# Reshaping a minibinder against Selenoprotein F

Our target was Selenoprotein F from Filarioidea: MTSGALSGYSMYHLQLFLVVMVQFVYSELNRQICQERGFNSESLECSSCADLPQFHLDELVADCNSCCRKDYVETKQKYPLAHIEICECNLGRFPQAEAFVKSSMVKKWGTCVKVHHVRGTLPTIKLLDAQGEVQKIMNIEKWDTDTITEFLNTWLEC

Our starting point was this 65-residue minibinder: GKAYWLRKLKRLLEEVEKRNPKFAKEAVEHALGEELRSEEEVKRLARQIIQDYRETMEAERMLRQ

Modelled complex:
């Protein structure tokens, strides 16, 4: 048994730990920087970054690619769960969304559609996979009740 | 500078107008309500507008499927 071997493993584990911690800190800092710069990294699709030159925003492509959601996969499949997020604090400004969530319309899909109160949020639909991970986020503040219904019928498979 | 990015913002809104006039009208109203004091504030607004535009177009695409 050699103390040097255990000492070498201890130093190696410390170096590996420091690398992991640096990666975690860098990831959290990058997310915060993106949000402060105006990109919502939770919903920014990387495919949209290639379109920026069409809008004369060539100089923002690097920022877009550094802030986009890397795990997004364009899909045709439906989702098992949806969350509708609202805040009573502002819901009266969105009468169609309010009518939808406060009436029997929202109950059409049973437990597959859940309404959550989130402080300060604008009316939003999140589509979740079977593991409960959010896959799509849609702002619905300007949607009418028929549009909300059609969207859920199209993309939710209860 | 700021003046350069204000011209870029104007061009962005023109391109969005060609593609989605309803969205562009709302984006212009939002932009007019902003107090844009620096290059970075204009760039921040441009980033917000283009992302909101792309998300709106994605929503419309999903509704058609």
């Amino acid at each position: 048994m050699t103390s040097g071997a255990l000492s070498g493993y201890s130093m190696y584990h410390l170096q590996l730990f420091l690398v992991v911690m640096v990666q975690f800190v860098y990831s959290e800092l990058n997310r915060q920087i993106c949000q402060e710069r105006g990109f919502n990294s939770e919903s920014l699709e990387c495919s949209s970054c290639a379109d920026l030159p069409q809008f004369h925003l060539d100089e923002l492509v690097a920022d877009c690619n550094s802030c986009c959601r890397k795990d997004y996969v364009e899909t045709k499949q439906k989702y098992p769960l949806a969350h509708i997020e609202i805040c009573e604090c502002n819901l009266g400004r969105f009468p169609q969304a309010e009518a939808f969530v406060k009436s029997s319309m929202v109950k059409k899909w049973g437990t597959c559609v859940k309404v959550h109160h989130v402080r300060g949020t604008l009316p939003t639909i999140k589509l979740l996979d079977a593991q409960g991970e959010v896959q799509k986020i849609m702002n619905i503040e300007k949607w009418d009740t028929d549009t909300i219904t059609e969207f859920l019928n199209t993309w939710l498979e209860c | 500078g700021k003046a350069y990015w204000l011209r870029k913002l104007k061009r962005l809104l023109e391109e969005v107008e060609k593609r989605n006039p309803k969205f562009a009208k709302e984006a212009v109203e939002h932009a007019l309500g902003e107090e844009l004091r620096s290059e970075e504030e204009v760039k921040r607004l441009a980033r917000q507008i283009i992302q909101d535009y792309r998300e709106t177009m994605e929503a419309e695409r999903m509704l058609r499927q």

The binder's first helix lay against target Phe55, His56 and Glu59. Its third helix ran from target Arg37 and Phe39, past Leu44, to Met138, Phe151 and Trp155. Every structure and outcome here was computed by a prediction model, and none was measured in a lab. Each design mutated the best one so far, which we'll call the parent.

## 1. Y53F and R54W

We began in the third helix, where binder Tyr53 rested on target Phe55, and Arg54 touched target Ser48 and paired with Asp51. The predicted change in binding was an increase, so this became the parent.

Phe53 kept its contact, while Trp54 settled against target Leu44, Ser48, Leu52 and Cys64. Covering that largely nonpolar patch probably outweighed the lost salt bridge, though neither mutation was tested alone.

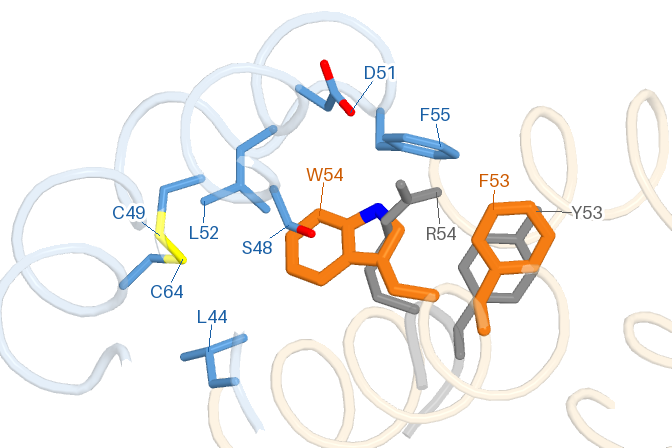
R54W and Y53F, old side chains gray and new ones orange, with target residues including Leu44, Leu52 and Phe55 in blue. These views use one predicted model apiece and draw its polar contacts as dashes; the text counts only contacts that most of the models share.

## 2. K43D and W54K

Binder Lys43 grazed target Arg37 and Leu60, and Trp54 covered the Leu44 patch. The predicted effect on binding was severely detrimental. The model could not place the binder with confidence, so we can only suspect that lysine's charge suited the patch poorly.

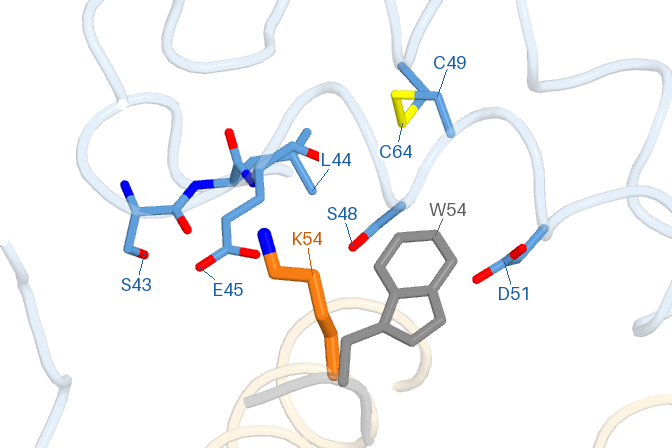
W54K laid onto the parent's pose, near target Leu44, Ser48 and Asp51.

## 3. R47E and E55K

Binder Arg47 lay across target Arg37, Gly38, Phe39 and Leu60 and formed a salt bridge with Asp63. Binder Glu55 hydrogen-bonded to target Ser43. Carrying both charge reversals, the binder was expected to attach far less firmly.

Glu47 still reached Phe39 and Leu60 but put a negative charge beside Asp63, and Lys55 hardly met Ser43. Repulsion and lost hydrogen bonds may both have mattered.

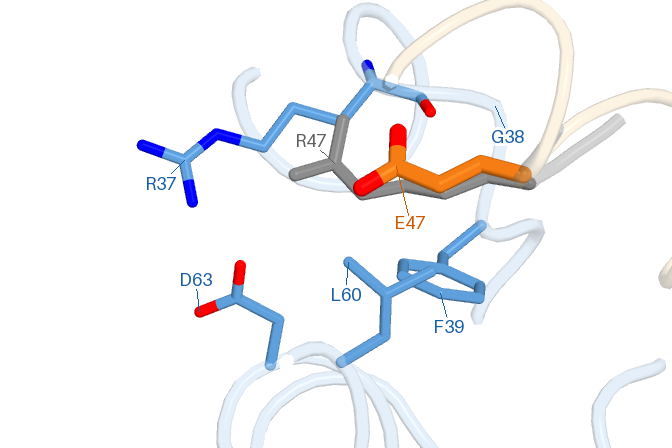
R47E beside target Arg37, Phe39, Leu60 and Asp63.

## 4. F53M and W54N

These mutations replaced the binder's rings on target Phe55 and the Leu44 patch. In this binder, the pair reduced predicted binding. Met53 stayed on Phe55, but Asn54 only brushed target Ser48, suggesting that a small polar side chain left the patch uncovered.

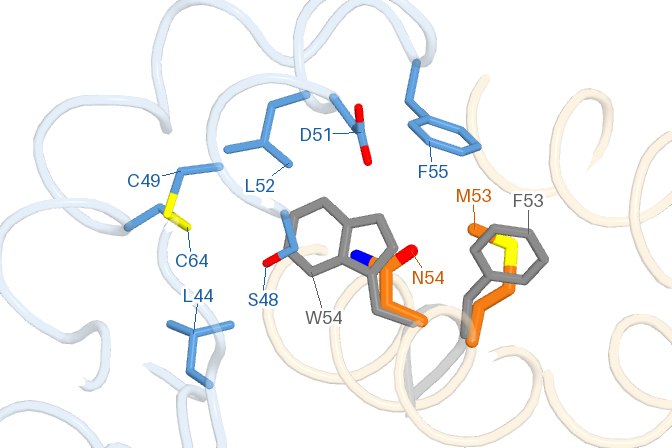
W54N and F53M near target Leu44, Ser48, Leu52 and Phe55.

## 5. E15L and R44H

Binder Glu15 touched target Phe55 and hydrogen-bonded to His56, while Arg44 met target Arg37 and the Glu36 backbone. Given these mutations, the binder was predicted to bind about as well, and the parent stayed.

Leu15 kept only Phe55, and His44 bonded to the backbone of target Glu36 and Gly38. Neither original side chain seemed essential.

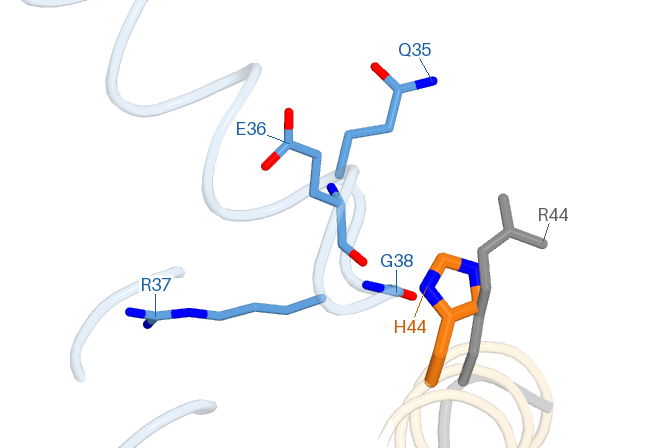
R44H beside target Glu36, Arg37 and Gly38.

## 6. L12F, L13F and A46I

Binder Leu12 sat on target Phe55 and Leu57, Leu13 had no lasting target contact, and Ala46 just reached target Leu57. The computed change in binding was essentially none.

Phe12 kept both partners. Ile46 gained target Leu57 and Leu60, but binder Ile50 lost Leu57, so the extra bulk may simply have redistributed the packing.

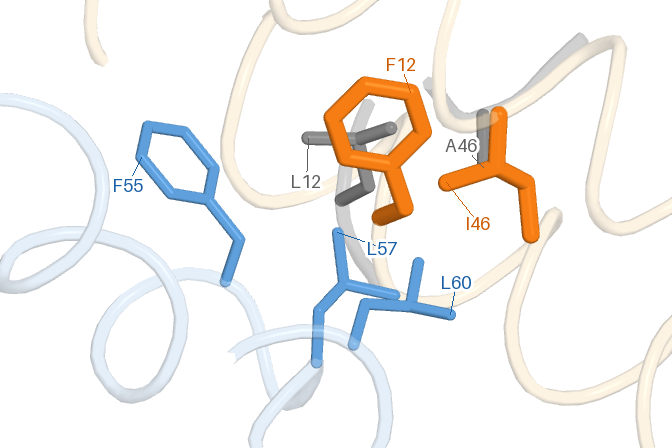
L12F and A46I with target Phe55, Leu57 and Leu60.

## 7. E15Q and R47Q

Recall that binder Glu15 bonded to target His56, and Arg47 paired with target Asp63. The modelled effect on binding was strongly detrimental.

The pose shifted, Gln15 lost steady contact, and Gln47 only skimmed target Glu36, Arg37 and Gly38. Arginine's reach and charge had plausibly helped position the helix.

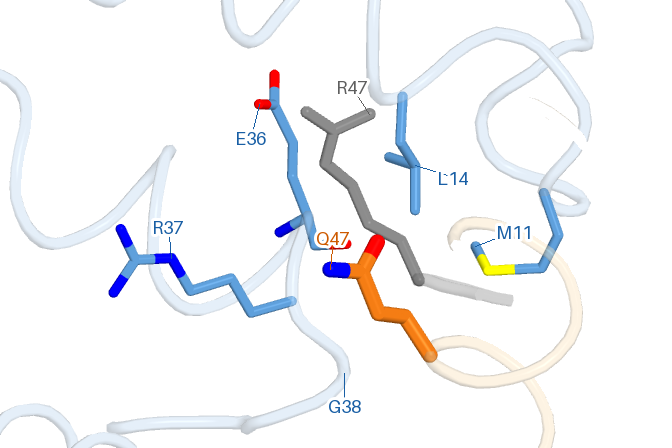
R47Q, with the parent laid onto the new pose, near target Glu36, Arg37 and Gly38.

## 8. K43T, R44L and Q51M

Binder Lys43 and Arg44 sat by target Arg37. Binder Gln51 lay against target Phe39, Asn40 and Leu44, hydrogen-bonding to Ser43 and the Asn40 backbone. Carrying all three mutations, the binder was expected to attach about as firmly.

Thr43 made no steady contact, Leu44 stayed on Arg37, and Met51 kept glutamine's packing. New hydrogen bonds from binder Glu55 to target Asn40 and Asn139 perhaps offset those lost.

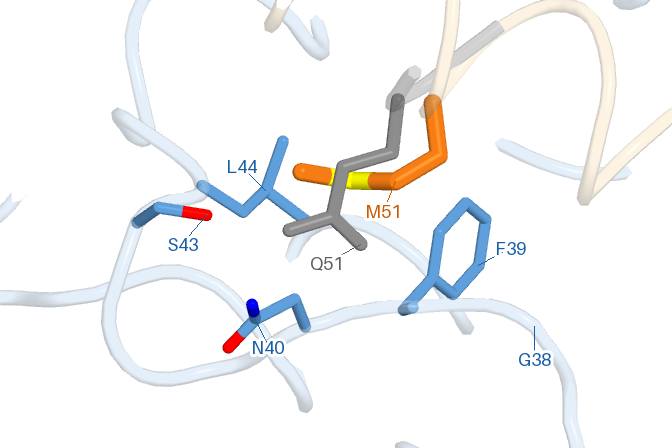
Q51M among target Phe39, Asn40, Ser43 and Leu44.

## 9. L12I, R19M and L63S

Binder Leu12 and Arg19 both touched target Phe55, with Arg19 also bonding to target Gln54. Binder Leu63 rested on target Glu150 and Phe151. In this binder, the mutations sharply reduced predicted binding.

Ile12 lost Phe55, Met19 lost Gln54, and Ser63 held nothing steadily. Both ends of the interface apparently loosened, so we cannot blame one mutation.

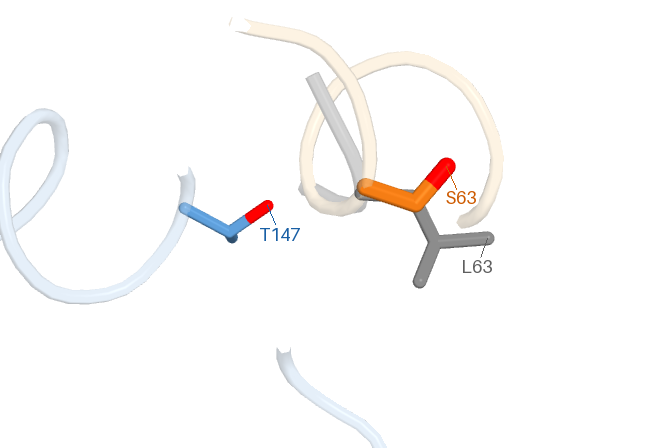
L63S, with the parent laid onto the new pose, near target Thr147.

## 10. E15H, M62F and L63F

Binder Met62 nestled among target Lys136, Met138, Phe151 and Trp155. Binder Leu63 shared Phe151, and Glu15 met target Phe55 and His56. Given these mutations, the binder was predicted to bind much as before.

His15 kept Phe55, yet Phe62 made only glancing contacts and Phe63 no steady ones. The contacts don't explain why this cost so little.

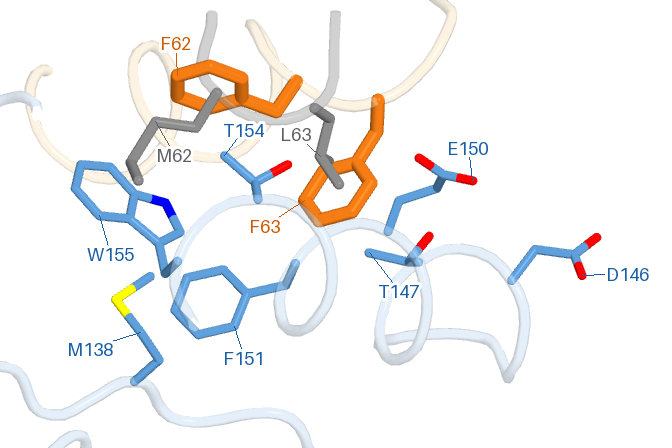
M62F and L63F near target Met138, Glu150, Phe151 and Trp155.

## 11. V16W and M62K

Binder Val16 touched target Phe55, and Met62 occupied the target's Met138 patch. The predicted change in binding was a decrease. Neither new residue held a steady contact. Tryptophan may have been too large, and lysine too polar for that greasy surface.

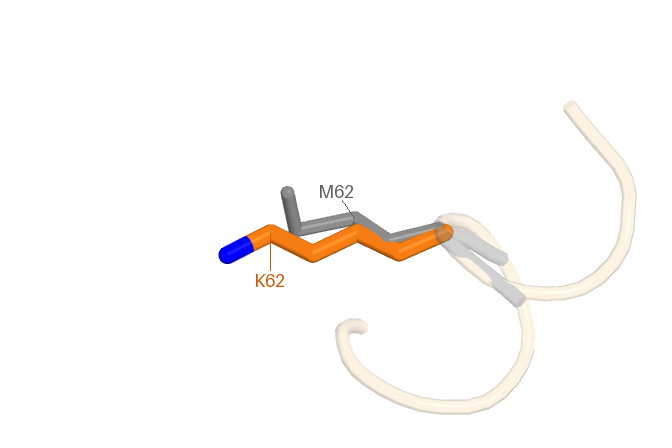
M62K, with the parent laid onto the new pose and no target residue close enough to draw.

## 12. R19W, R47Y and Q51T

Binder Arg19, Arg47 and Gln51 made polar contacts with target Gln54, Asp63 and Ser43, respectively. The computed effect on binding was highly unfavorable.

Tyr47 packed broadly and bonded to the backbone of target Leu60 and Cys64, but Trp19 and Thr51 scarcely reached the target. The ring's contacts apparently could not make up for those losses and the missing salt bridge.

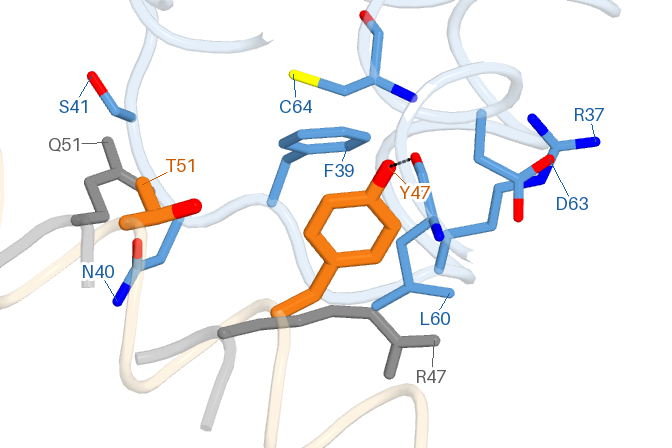
R47Y and Q51T near target Phe39, Asn40, Leu60 and Asp63.

## 13. F53R, R61H and M62D

Binder Phe53 lay on target Phe55, Arg61 near the like charge of target Lys136, and Met62 in the Met138 patch. Carrying these mutations, the binder was expected to attach much less firmly. No reliable pose emerged, but putting charges at two nonpolar contacts was a plausible cause.

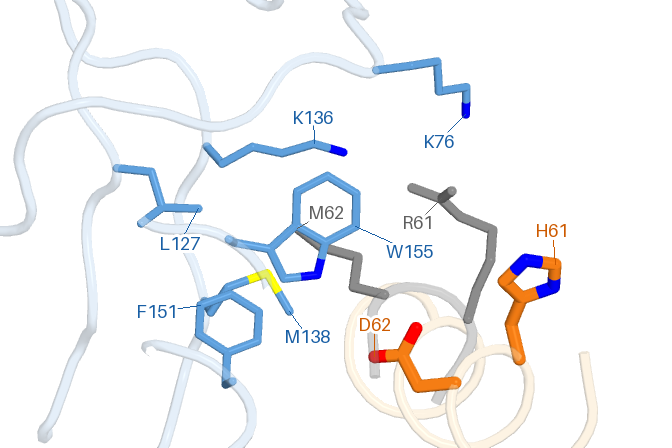
M62D and R61H laid onto the parent's pose, near target Lys136, Met138 and Trp155.

## 14. V16A, R19Y and M62S

Binder Val16 and Arg19 flanked target Phe55, while Met62 covered the distant Met138 patch. In this binder, the trio greatly reduced predicted binding. The placement was too uncertain to read contacts, though alanine and serine presumably offered too little nonpolar surface.

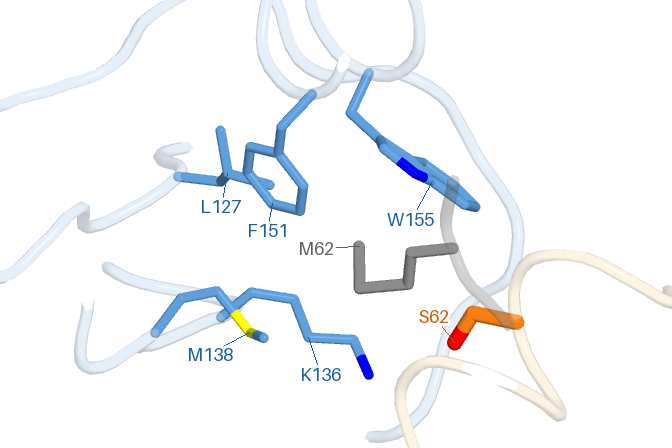
M62S laid onto the parent's pose, near target Met138, Phe151 and Trp155.

## 15. V16L, Q48E and A59L

Binder Val16, Gln48 and Ala59 touched target Phe55, Gly38 and Trp143, respectively. Given these mutations, the binder was predicted to bind far better, and it became the parent.

Leu16 and Glu48 kept the same partners, while Leu59 spanned target Trp143, Thr147 and Phe151. Binder Glu55 also gained a hydrogen bond to target Asn139. Filling the space that alanine left is an appealing explanation, but the three mutations share the credit.

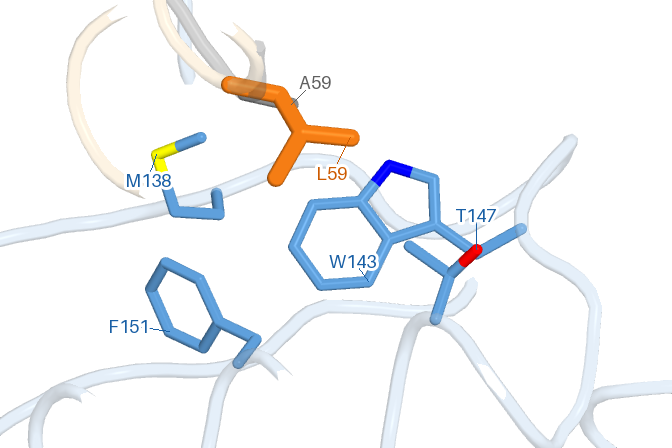
A59L among target Met138, Trp143, Thr147 and Phe151.

## 16. A46I and L59F

In the new parent, Ala46 grazed target Leu60, and Leu59 stretched from target Trp143 to Phe151. The modelled change in binding was a decrease.

Ile46 reached target Leu57, but Phe59 kept only Trp143, and binder Glu55 lost target Asn139. Since A46I had been tolerated in design 6, a poorly fitting ring seemed the likelier cause.

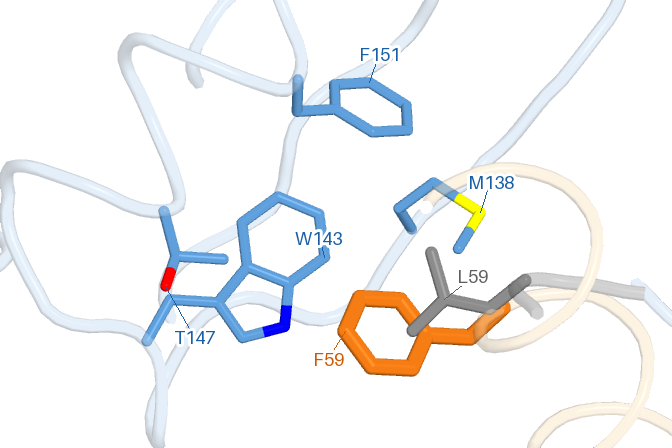
L59F beside target Trp143, Thr147 and Phe151.

## 17. R19M and E55Q

Binder Arg19 hydrogen-bonded to target Gln54, and Glu55 to target Ser43 and Asn139. The predicted effect on binding was strongly detrimental.

Met19 kept target Phe55 and Gln55 kept Ser43, but the bonds to Gln54 and Asn139 disappeared. Either loss could have mattered, though such modest changes only partly explain so large a drop.

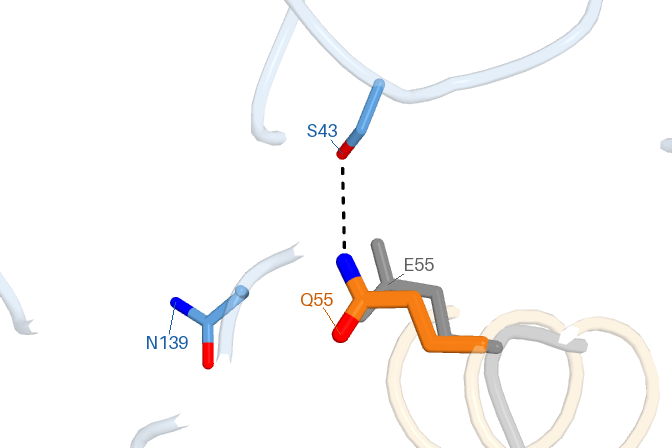
E55Q with target Ser43 and Asn139.

## What this target wants from a binder

The best was design 15, carrying V16L, Q48E, Y53F, R54W and A59L. Its interface was modelled with confidence, and its predicted binding was far better than at the start.

Here is its sequence: GKAYWLRKLKRLLEELEKRNPKFAKEAVEHALGEELRSEEEVKRLAREIIQDFWETMELERMLRQ

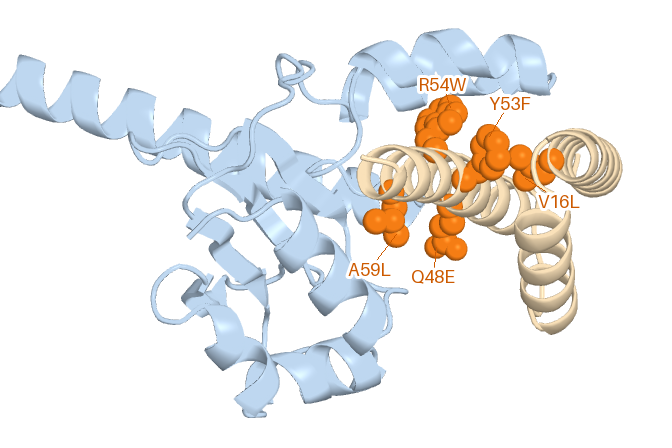
The final complex, target pale blue and binder pale orange, with side chains that differ from the start as orange spheres.

So what should we take home? Mutations always came in groups, so each preference is an inference.

First, the predictions favored well-fitted nonpolar side chains along the binder's third helix: tryptophan at 54 against target Leu44 and Leu52, leucine at 59 against target Trp143 and Phe151, and methionine at 62 against target Met138 and Trp155, although phenylalanine was tolerated at 62. They also favored surrounding target Phe55, as binder Leu12, Leu16, Ile50 and Phe53 did.

Second, they favored keeping three charged binder residues: Arg47 for target Asp63, Arg19 for target Gln54, and Glu55 for target Ser43 and Asn139. Every design that replaced one of them fared far worse. Binder positions 15, 43 and 44 seemed more forgiving, and 51 accepted methionine.

Finally, the predictions argued against lysine or small polar residues at binder positions 54 and 62, and against a negative charge at 47. Nor was size alone rewarded: designs with rings at 16, 19, 47 or 59 all lost ground.